# A helical minibinder on the strand face of a cupin domain

The binder covered a surface formed by β-strands and adjoining loops of a cupin type-2 domain-containing protein from Nibricoccus aquaticus. Aliphatic and aromatic side chains lay across this surface, with charged residues around them. All structures and binding effects described here were computed, and however plausible, they remain unmeasured predictions.

Target sequence: MIMNTAANPPNDTKWRMSKNVLNAGELNGSLTLIGPGSELEPETSSVERVIYVAQGVITAAFSAANHILQTDDTLVVPAGRSLEIRNSGNAPAKVLVMSLPSRRRAETPLVVLN

Starting binder, 70 residues: MSELEEAVERILEIAERLGFGKLFKDPEEAAREMAEKEYPDDEEEQEEFKEILAKFFKKVVRLRKEAEEQ

Computed backbone of the complex, before any changes:
């Protein structure tokens, strides 16, 4: 039996779909469509991430806290955190998650040898 | 400066470095250009991606302008 993964799941089945929609060198992003009552697996990243809610309402959980994000909300997730995104609403949510490269500050005096 | 404001600055700096320097002045055109680059042969995916990116880029610009007004 061949499983067809292209069709939408039944009503009472959790579902999610992700695609990598931006690859601009150091800036990468994915768009995730999350069904009602569904969630993404917790994921840890070595870089900062920016969450943007394009449609719907989601909960972003990290650092032992829940952050409810409405459409058009944006939130920064610090590097090193485990992030879980849940759709606790009754409609599909569209979420863009952007990964930002590690910040590097040019603040070291080059030489203090005098 | 808040964490979000710093992230917005970095997004704009990265976009400029990568040749998408019009993001701040014309976020919809920047979104269109990126969508065409990512999905050159799939008009349906290109349009959906463009619409979502345009919303995000407009939000980035709005946040940057709000930070400047403080």

At the start, binder helix 1 ran past target V76, L100 and R103, helix 3 met target V21 and L22, and helix 4 crossed target Y52, L96 and M98. Every replacement was made in the binder. Each trial was compared with the reference, the best design up to that point, which was initially the starting binder.

## Helix 4 near target Y52 and D72

Trial 1 combined E48->K, F49->L and K59->S, and predicted binding was much weaker. In the reference, binder E48 formed a salt bridge with target K94, and F49 rested on target V21. Binder K59 lay against target Y52 and engaged both the backbone and the carboxylate of target D72. The variant could not be placed reliably, but charge reversal at 48 and shortening at 59 would probably have removed both salt bridges.

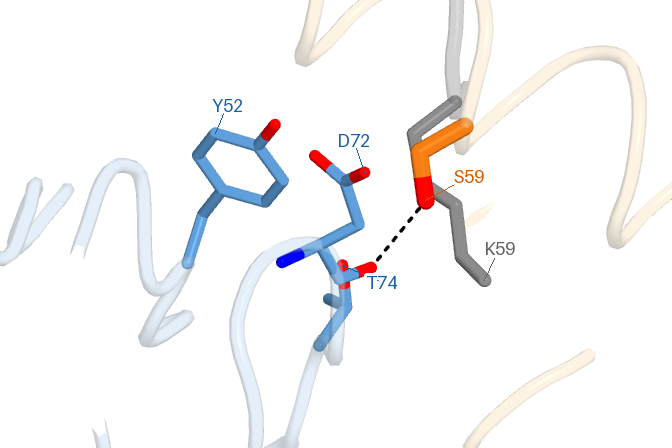
K59->S beside target Y52, D72 and T74, with the old side chain gray, the new one orange and target residues blue. Dashes in these pictures mark polar contacts in a single prediction; the text counts only contacts that most of the models share.

In trial 2, F56->Y with K59->P was predicted to be severely damaging. Binder F56 had sat among target Y52, L96 and M98, a largely nonpolar setting that might accommodate a hydroxyl poorly. Proline lacks the charge of lysine and tends to disrupt helices. With no dependable model of the complex, either explanation remained possible.

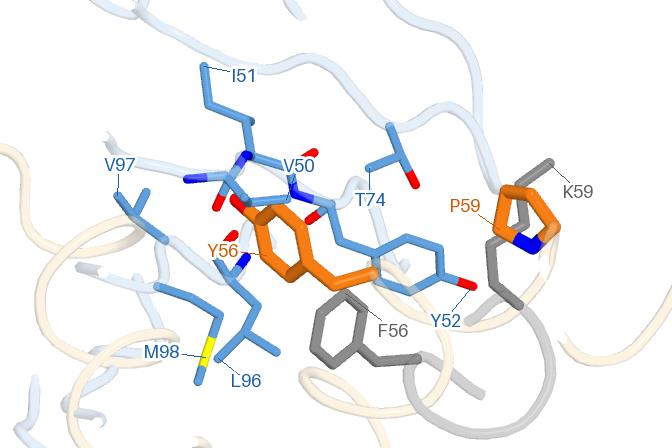
F56->Y and K59->P laid onto the earlier pose, near target V50, Y52, L96 and M98.

E3->F and K59->E, in trial 3, gave far weaker predicted binding. F3 made fuller contact with target V76 than the glutamate had, but E59 only grazed target D72 and T74. Binder R62 also lost its salt bridge to D72, although K55 acquired one. Placing an acid beside the target's aspartate was the likelier liability.

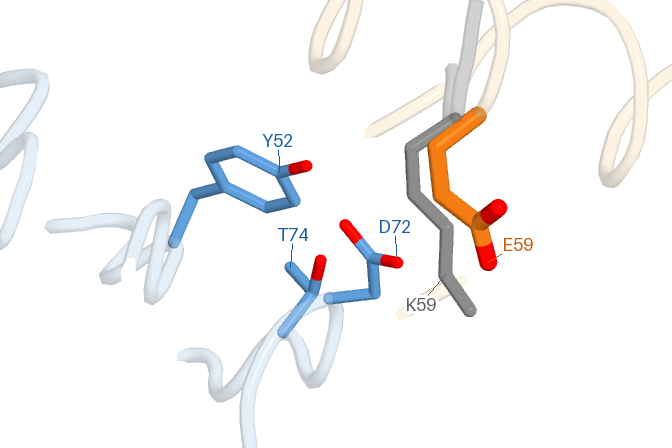
K59->E with target Y52, D72 and T74.

Trial 4 introduced E3->M, Y39->W and K59->H, which together were predicted to be damaging. M3 reached target V76 and P78, and W39 leaned on target K19, which the tyrosine had only brushed. H59 kept contact with target Y52 and hydrogen-bonded to T74, but neither it nor binder R62 paired with D72. The new contacts apparently did not make up for those salt bridges.

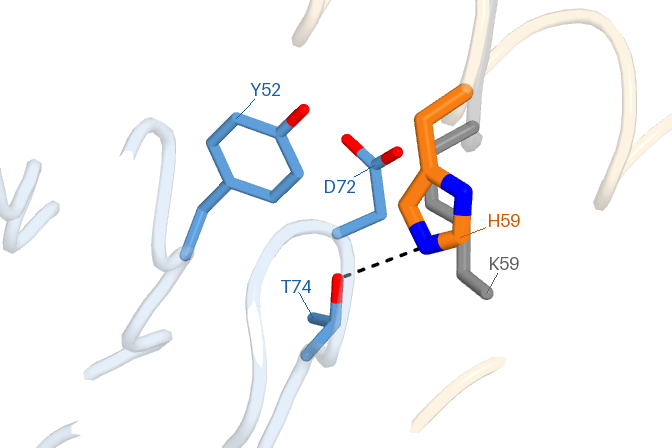
K59->H with target Y52, D72 and T74.

Predicted binding fell sharply with E6->A, F49->H and K59->Y in trial 5. These replacements removed the acid paired with target R103, put a more polar ring where phenylalanine had met target V21, and took away a cationic partner of target D72. The resulting pose was too uncertain to assign new contacts.

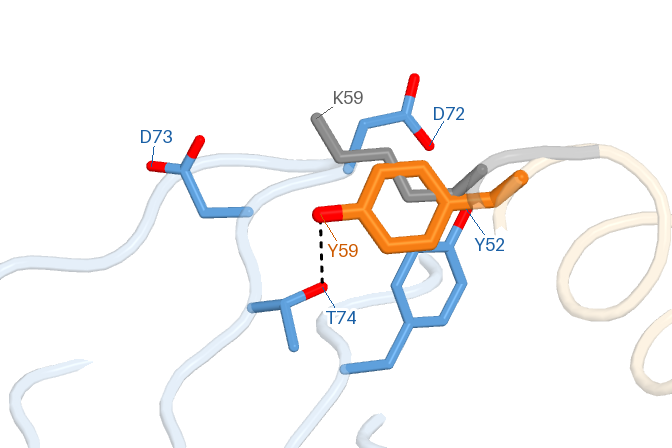
K59->Y with target Y52, D72, D73 and T74.

Trial 6 joined E3->Q and E6->Q to K59->Y, and predicted binding was again much weaker, without a trustworthy pose. Glutamine preserved the size of the acids but could not reproduce the salt bridge from binder E6 to target R103. Because F49 was intact here, its replacement was not needed for a loss of this size. The starting binder remained the reference.

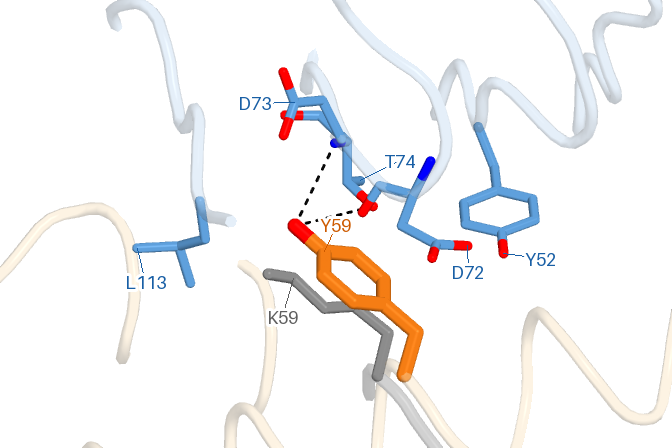
K59->Y with target Y52, D72, T74 and L113.

## The nonpolar face and its bordering loops

R10->K, L18->V and I52->K were predicted to be highly damaging in trial 7. Binder R10 had paired with target E48 and contacted the loop from L100 to R103, while L18 had touched target A24. Binder I52 had nestled against target L31, A54 and K94. No reliable complex emerged, but a lysine at 52 would bring positive charge next to both nonpolar groups and another lysine.

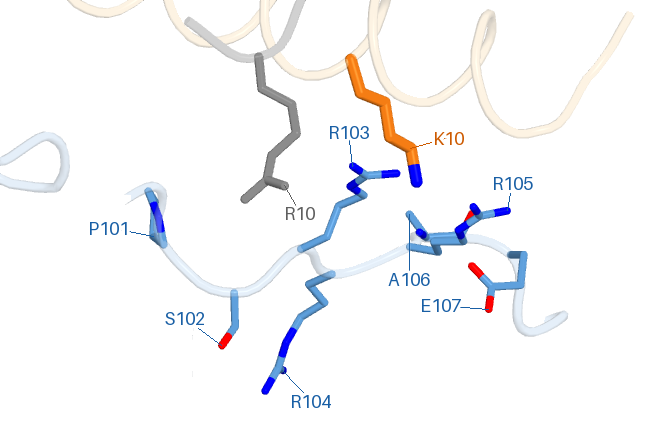
R10->K laid onto the earlier pose, beside the target segment from P101 to E107.

For E38->N with K55->F, trial 8 returned weaker predicted binding. N38 kept the contact with target V21 and added a hydrogen bond to its backbone. F55 lay against target Y52, as the lysine had, and binder F49 gained contact with target L31. These contacts did not explain the decline.

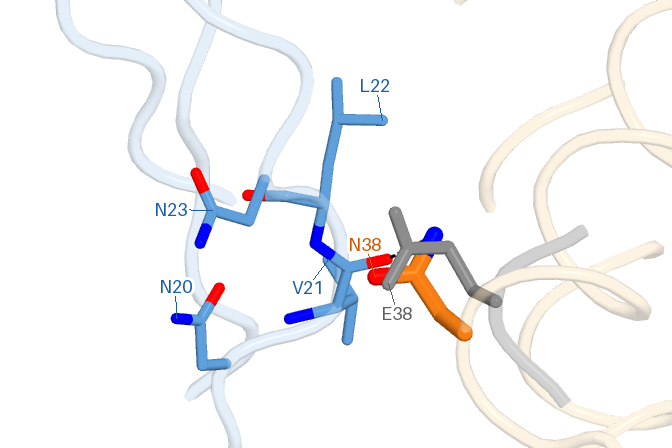
E38->N with target N20, V21, L22 and N23.

Trial 9 brought together R17->L, F56->M and R62->G, and predicted binding was far weaker. The arginines had formed salt bridges with target E26 and D72, respectively, which leucine and glycine could not supply. Methionine kept position 56 nonpolar but lacked the flat ring that had met target Y52, L96 and M98. The variant's placement was unresolved, and the effects could not be separated.

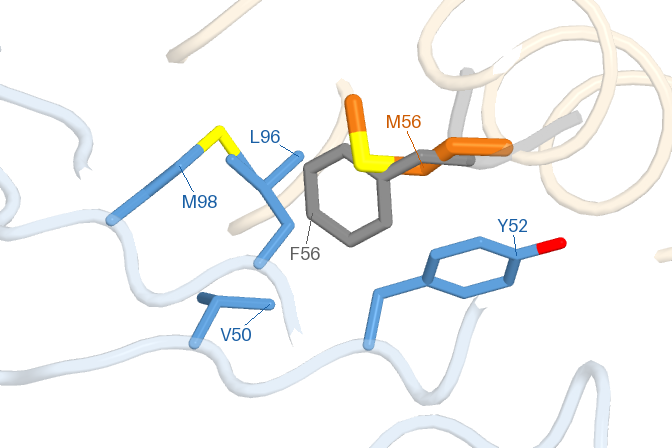
F56->M with target V50, Y52, L96 and M98.

The pair I14->T and E38->L in trial 10 was predicted to be damaging. T14 retained contact with target L27 but no longer reached P101, while L38 stayed against target V21. Binder Y39 gained a hydrogen bond to the backbone of target N20, and F49 reached target L31. A smaller, more polar residue at 14 may have covered its nonpolar site less well.

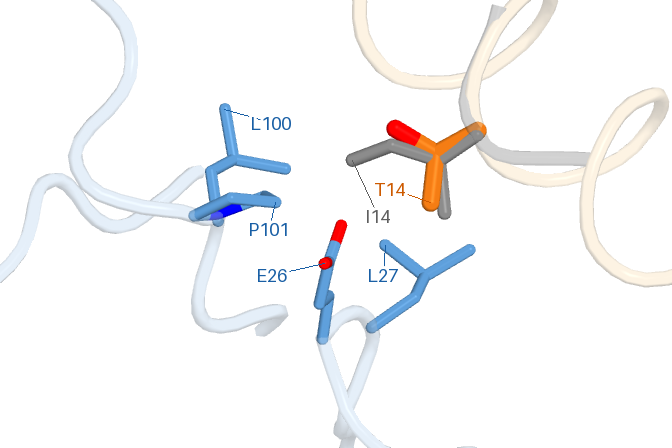
I14->T with target E26, L27, L100 and P101.

In trial 11, L53->F and F56->A greatly weakened predicted binding. Bulk was added at 53, where leucine had only skimmed target L96, and removed at 56. No credible pose was obtained, so the neighbouring ring presumably could not stand in for F56 against target Y52, L96 and M98.

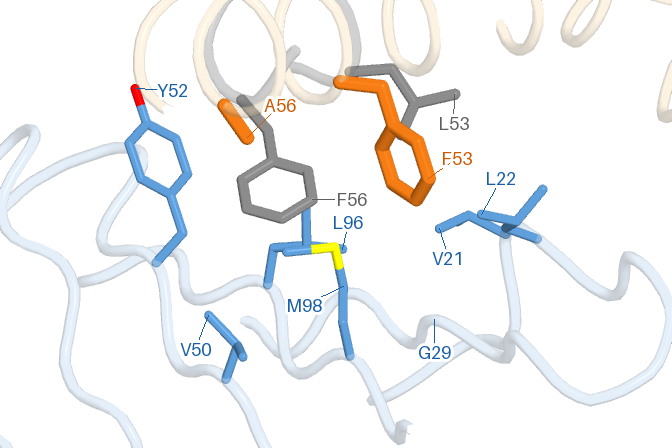
F56->A and L53->F with target V21, L22, Y52, L96 and M98.

Trial 12 comprised E3->K, E45->N and K59->V, a set predicted to be severely damaging. K3 made only a glancing contact with target E48, and N45 exchanged a salt bridge to target K19 for a hydrogen bond. V59 still touched target Y52, but both it and binder R62 lacked a salt bridge to D72, and binder R10 lost contact with target R103. Nonpolar contact at 59 seemed insufficient by itself. The reference was still the starting binder.

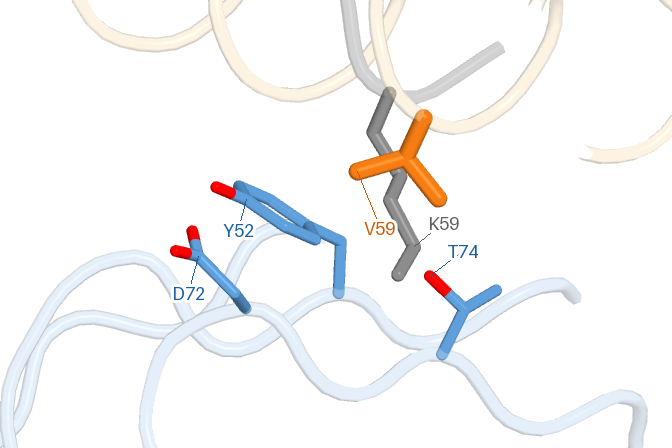
K59->V with target Y52, D72 and T74.

## Helices 1 and 4 around target V50 and Y52

With A30->V and K55->R in trial 13, predicted binding was stronger. Position 30 had no persistent target contact in either form. Whereas K55 had rested on target Y52, R55 hydrogen-bonded to the backbone of target A54 and formed a salt bridge with D72, as its long reach and guanidinium group allow. Binder E38 gained a hydrogen bond to the backbone of target L22, and L53 also met that residue.

These gains appeared to outweigh the contacts lost between binder E6, F56 and K59 and target R103, L96 and Y52, respectively, although an indirect contribution from V30 could not be excluded. Both replacements entered the reference.

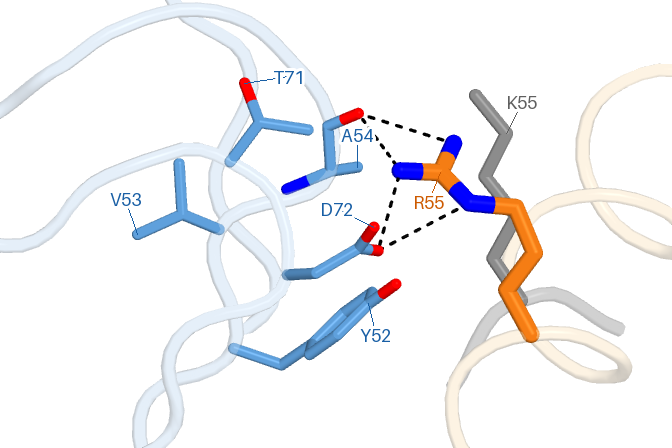
K55->R with target Y52, A54 and D72.

Trial 14 applied L4->I, R17->Y and F56->Q, and predicted binding was much weaker. In the reference, binder L4 touched target V76, R17 paired with target E26, and F56 contacted target V50, Y52 and M98. The variant had no well-defined pose. A polar amide in the site of F56 was a plausible cause, as was the missing charge at 17.

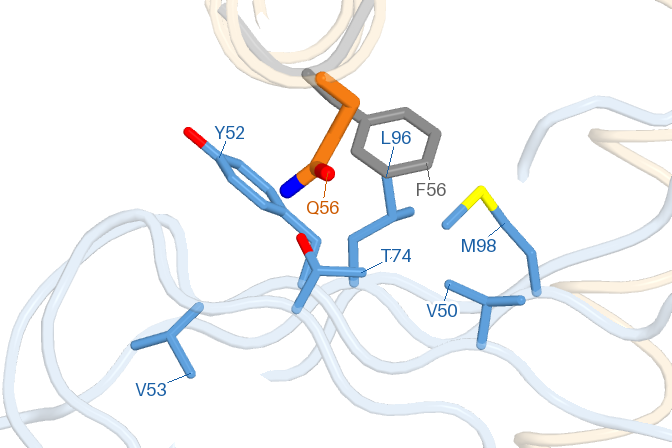
F56->Q laid onto the earlier pose, near target V50, Y52, L96 and M98.

R10->Y with R55->N, in trial 15, was predicted to be highly advantageous. Binder R10 had by then retained only a hydrogen bond to the backbone of target P101. Y10 instead lay against target E48, R49, V50, L100 and R103, and hydrogen-bonded to the backbones of E48 and L100. Tyrosine probably suited this site by combining a broad ring with a polar tip, without placing positive charge near target R103.

N55 gave up the arginine's polar contacts and only brushed target Y52 and D72. The binder also shifted, bringing E3 onto target P109 and A7 onto V76 and V111, while I11 left target L100 and F56 left V50. The contacts pointed to Y10 as the main contributor, though it was not tested alone. This variant became the reference.

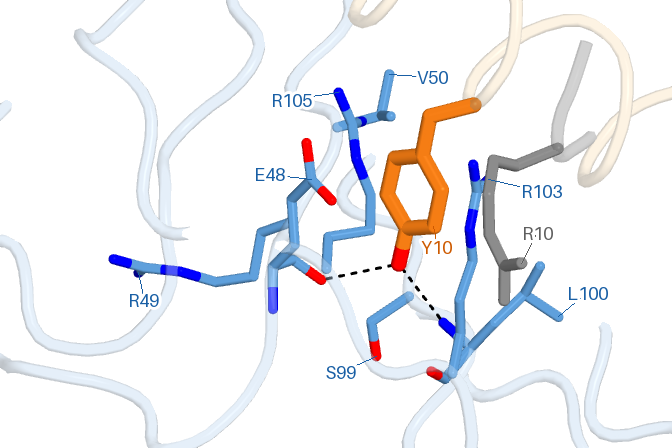
R10->Y with target E48, R49, V50, L100 and R103.

Trial 16 combined Y10->V, E13->Q and L53->Y, and predicted binding dropped steeply. V10 touched only target V76, without the tyrosine's hydrogen bonds. Binder E13 had contacted target L100 and paired with R103, whereas Q13 had no lasting partner. Y53 traded contact with target L22 for L96 and a hydrogen bond to the backbone of V21. The result suggested that helix 1 depended on its hold around target L100 and R103.

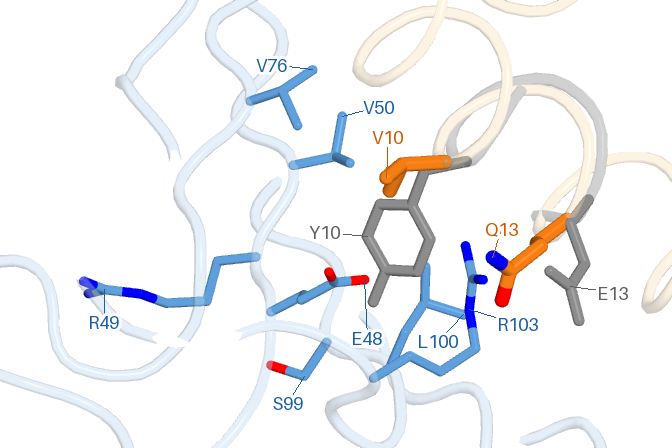
Y10->V and E13->Q with target E48, V50, V76, L100 and R103.

I11->Y and L53->G were together predicted to be very damaging in trial 17, and the complex could not be modelled with confidence. Binder I11 had fitted against target V50 and V76, where tyrosine may have been too large. Glycine removed the side chain that met target L22 and may also have loosened helix 4.

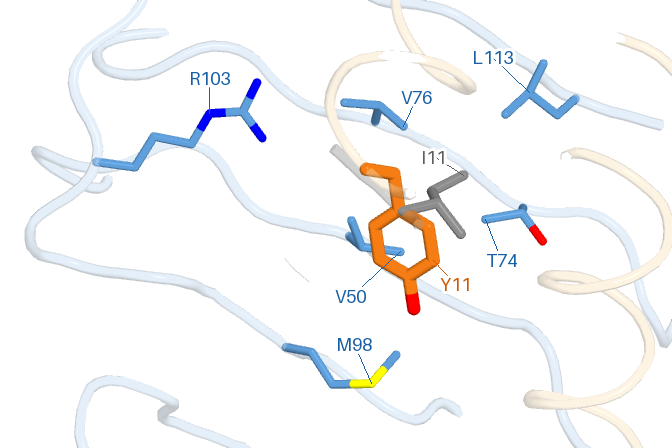
I11->Y laid onto the earlier pose, near target V50, T74, V76 and M98.

## Helix 4 near target V21 and L31

In trial 18, F20->G, E29->K and F49->L gave stronger predicted binding. Positions 20 and 29 had no sustained target contact before or after. L49 relinquished the phenylalanine's contacts with target V21, L22 and L31, while binder I52 and F56 both gained contact with target L96. Binder Y10, E38 and L63 lost interactions with target R49, L22 and L113, respectively.

A smaller residue at 49 may have let helix 4 settle differently, but the contacts did not clearly account for the gain. F49->L, also present in trial 1, was thus acceptable in this background. All three replacements were kept.

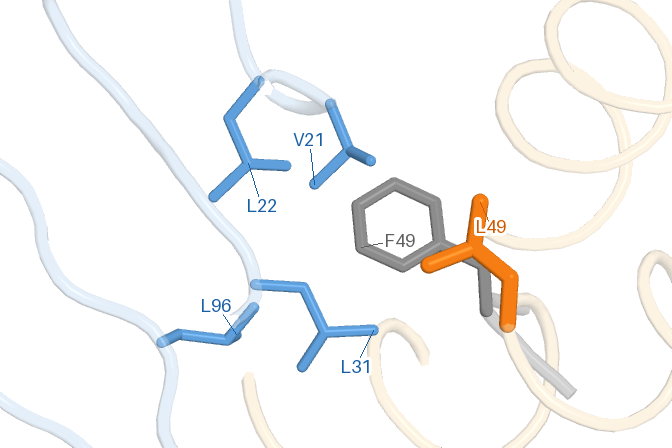
F49->L with target V21, L22, L31 and L96.

## What the target asks of a binder

The design from trial 18 was the best overall, with a confidently modelled interface and much stronger predicted binding than the start. It carried R10->Y, F20->G, E29->K, A30->V, F49->L and K55->N.

Final binder: MSELEEAVEYILEIAERLGGGKLFKDPEKVAREMAEKEYPDDEEEQEELKEILANFFKKVVRLRKEAEEQ

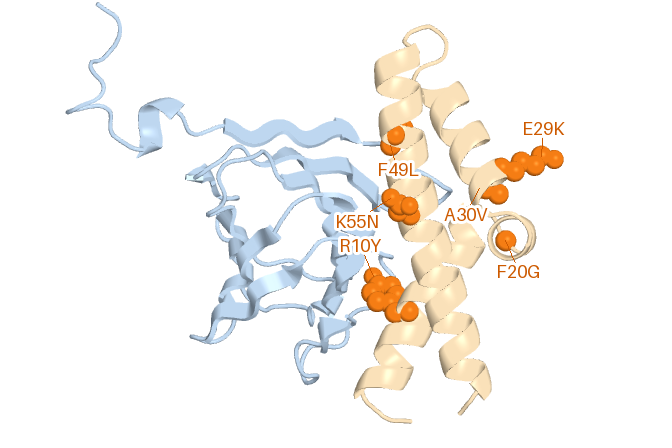
The final complex, with the target pale blue, the binder pale orange and side chains that differ from the start shown as orange spheres.

On helix 1, the predictions favored tyrosine at 10, bonded to the backbones of target E48 and L100, with an acid at 13 facing target R103. Aliphatic residues at binder positions 7, 11, 14 and 18 covered target V76, V50, L100, L27 and L22. On helix 4, the favored arrangement placed I52 against target L31, A54 and L96, L53 against target L22, and F56 against target Y52, L96 and M98. Salt bridges bordered this core, from binder K59 and R62 to target D72 and from binder E48 to target K94.

Every variant that replaced F56 or K59 had weaker predicted binding, whereas position 55 did not need a charge and position 49 did not need a ring in the final setting. Since replacements always came in groups, these preferences were inferences. The predictions argued against an acidic or neutral residue at 59, a charge at 52, extra bulk at 11, and smaller or more polar residues in place of Y10, I14 or F56.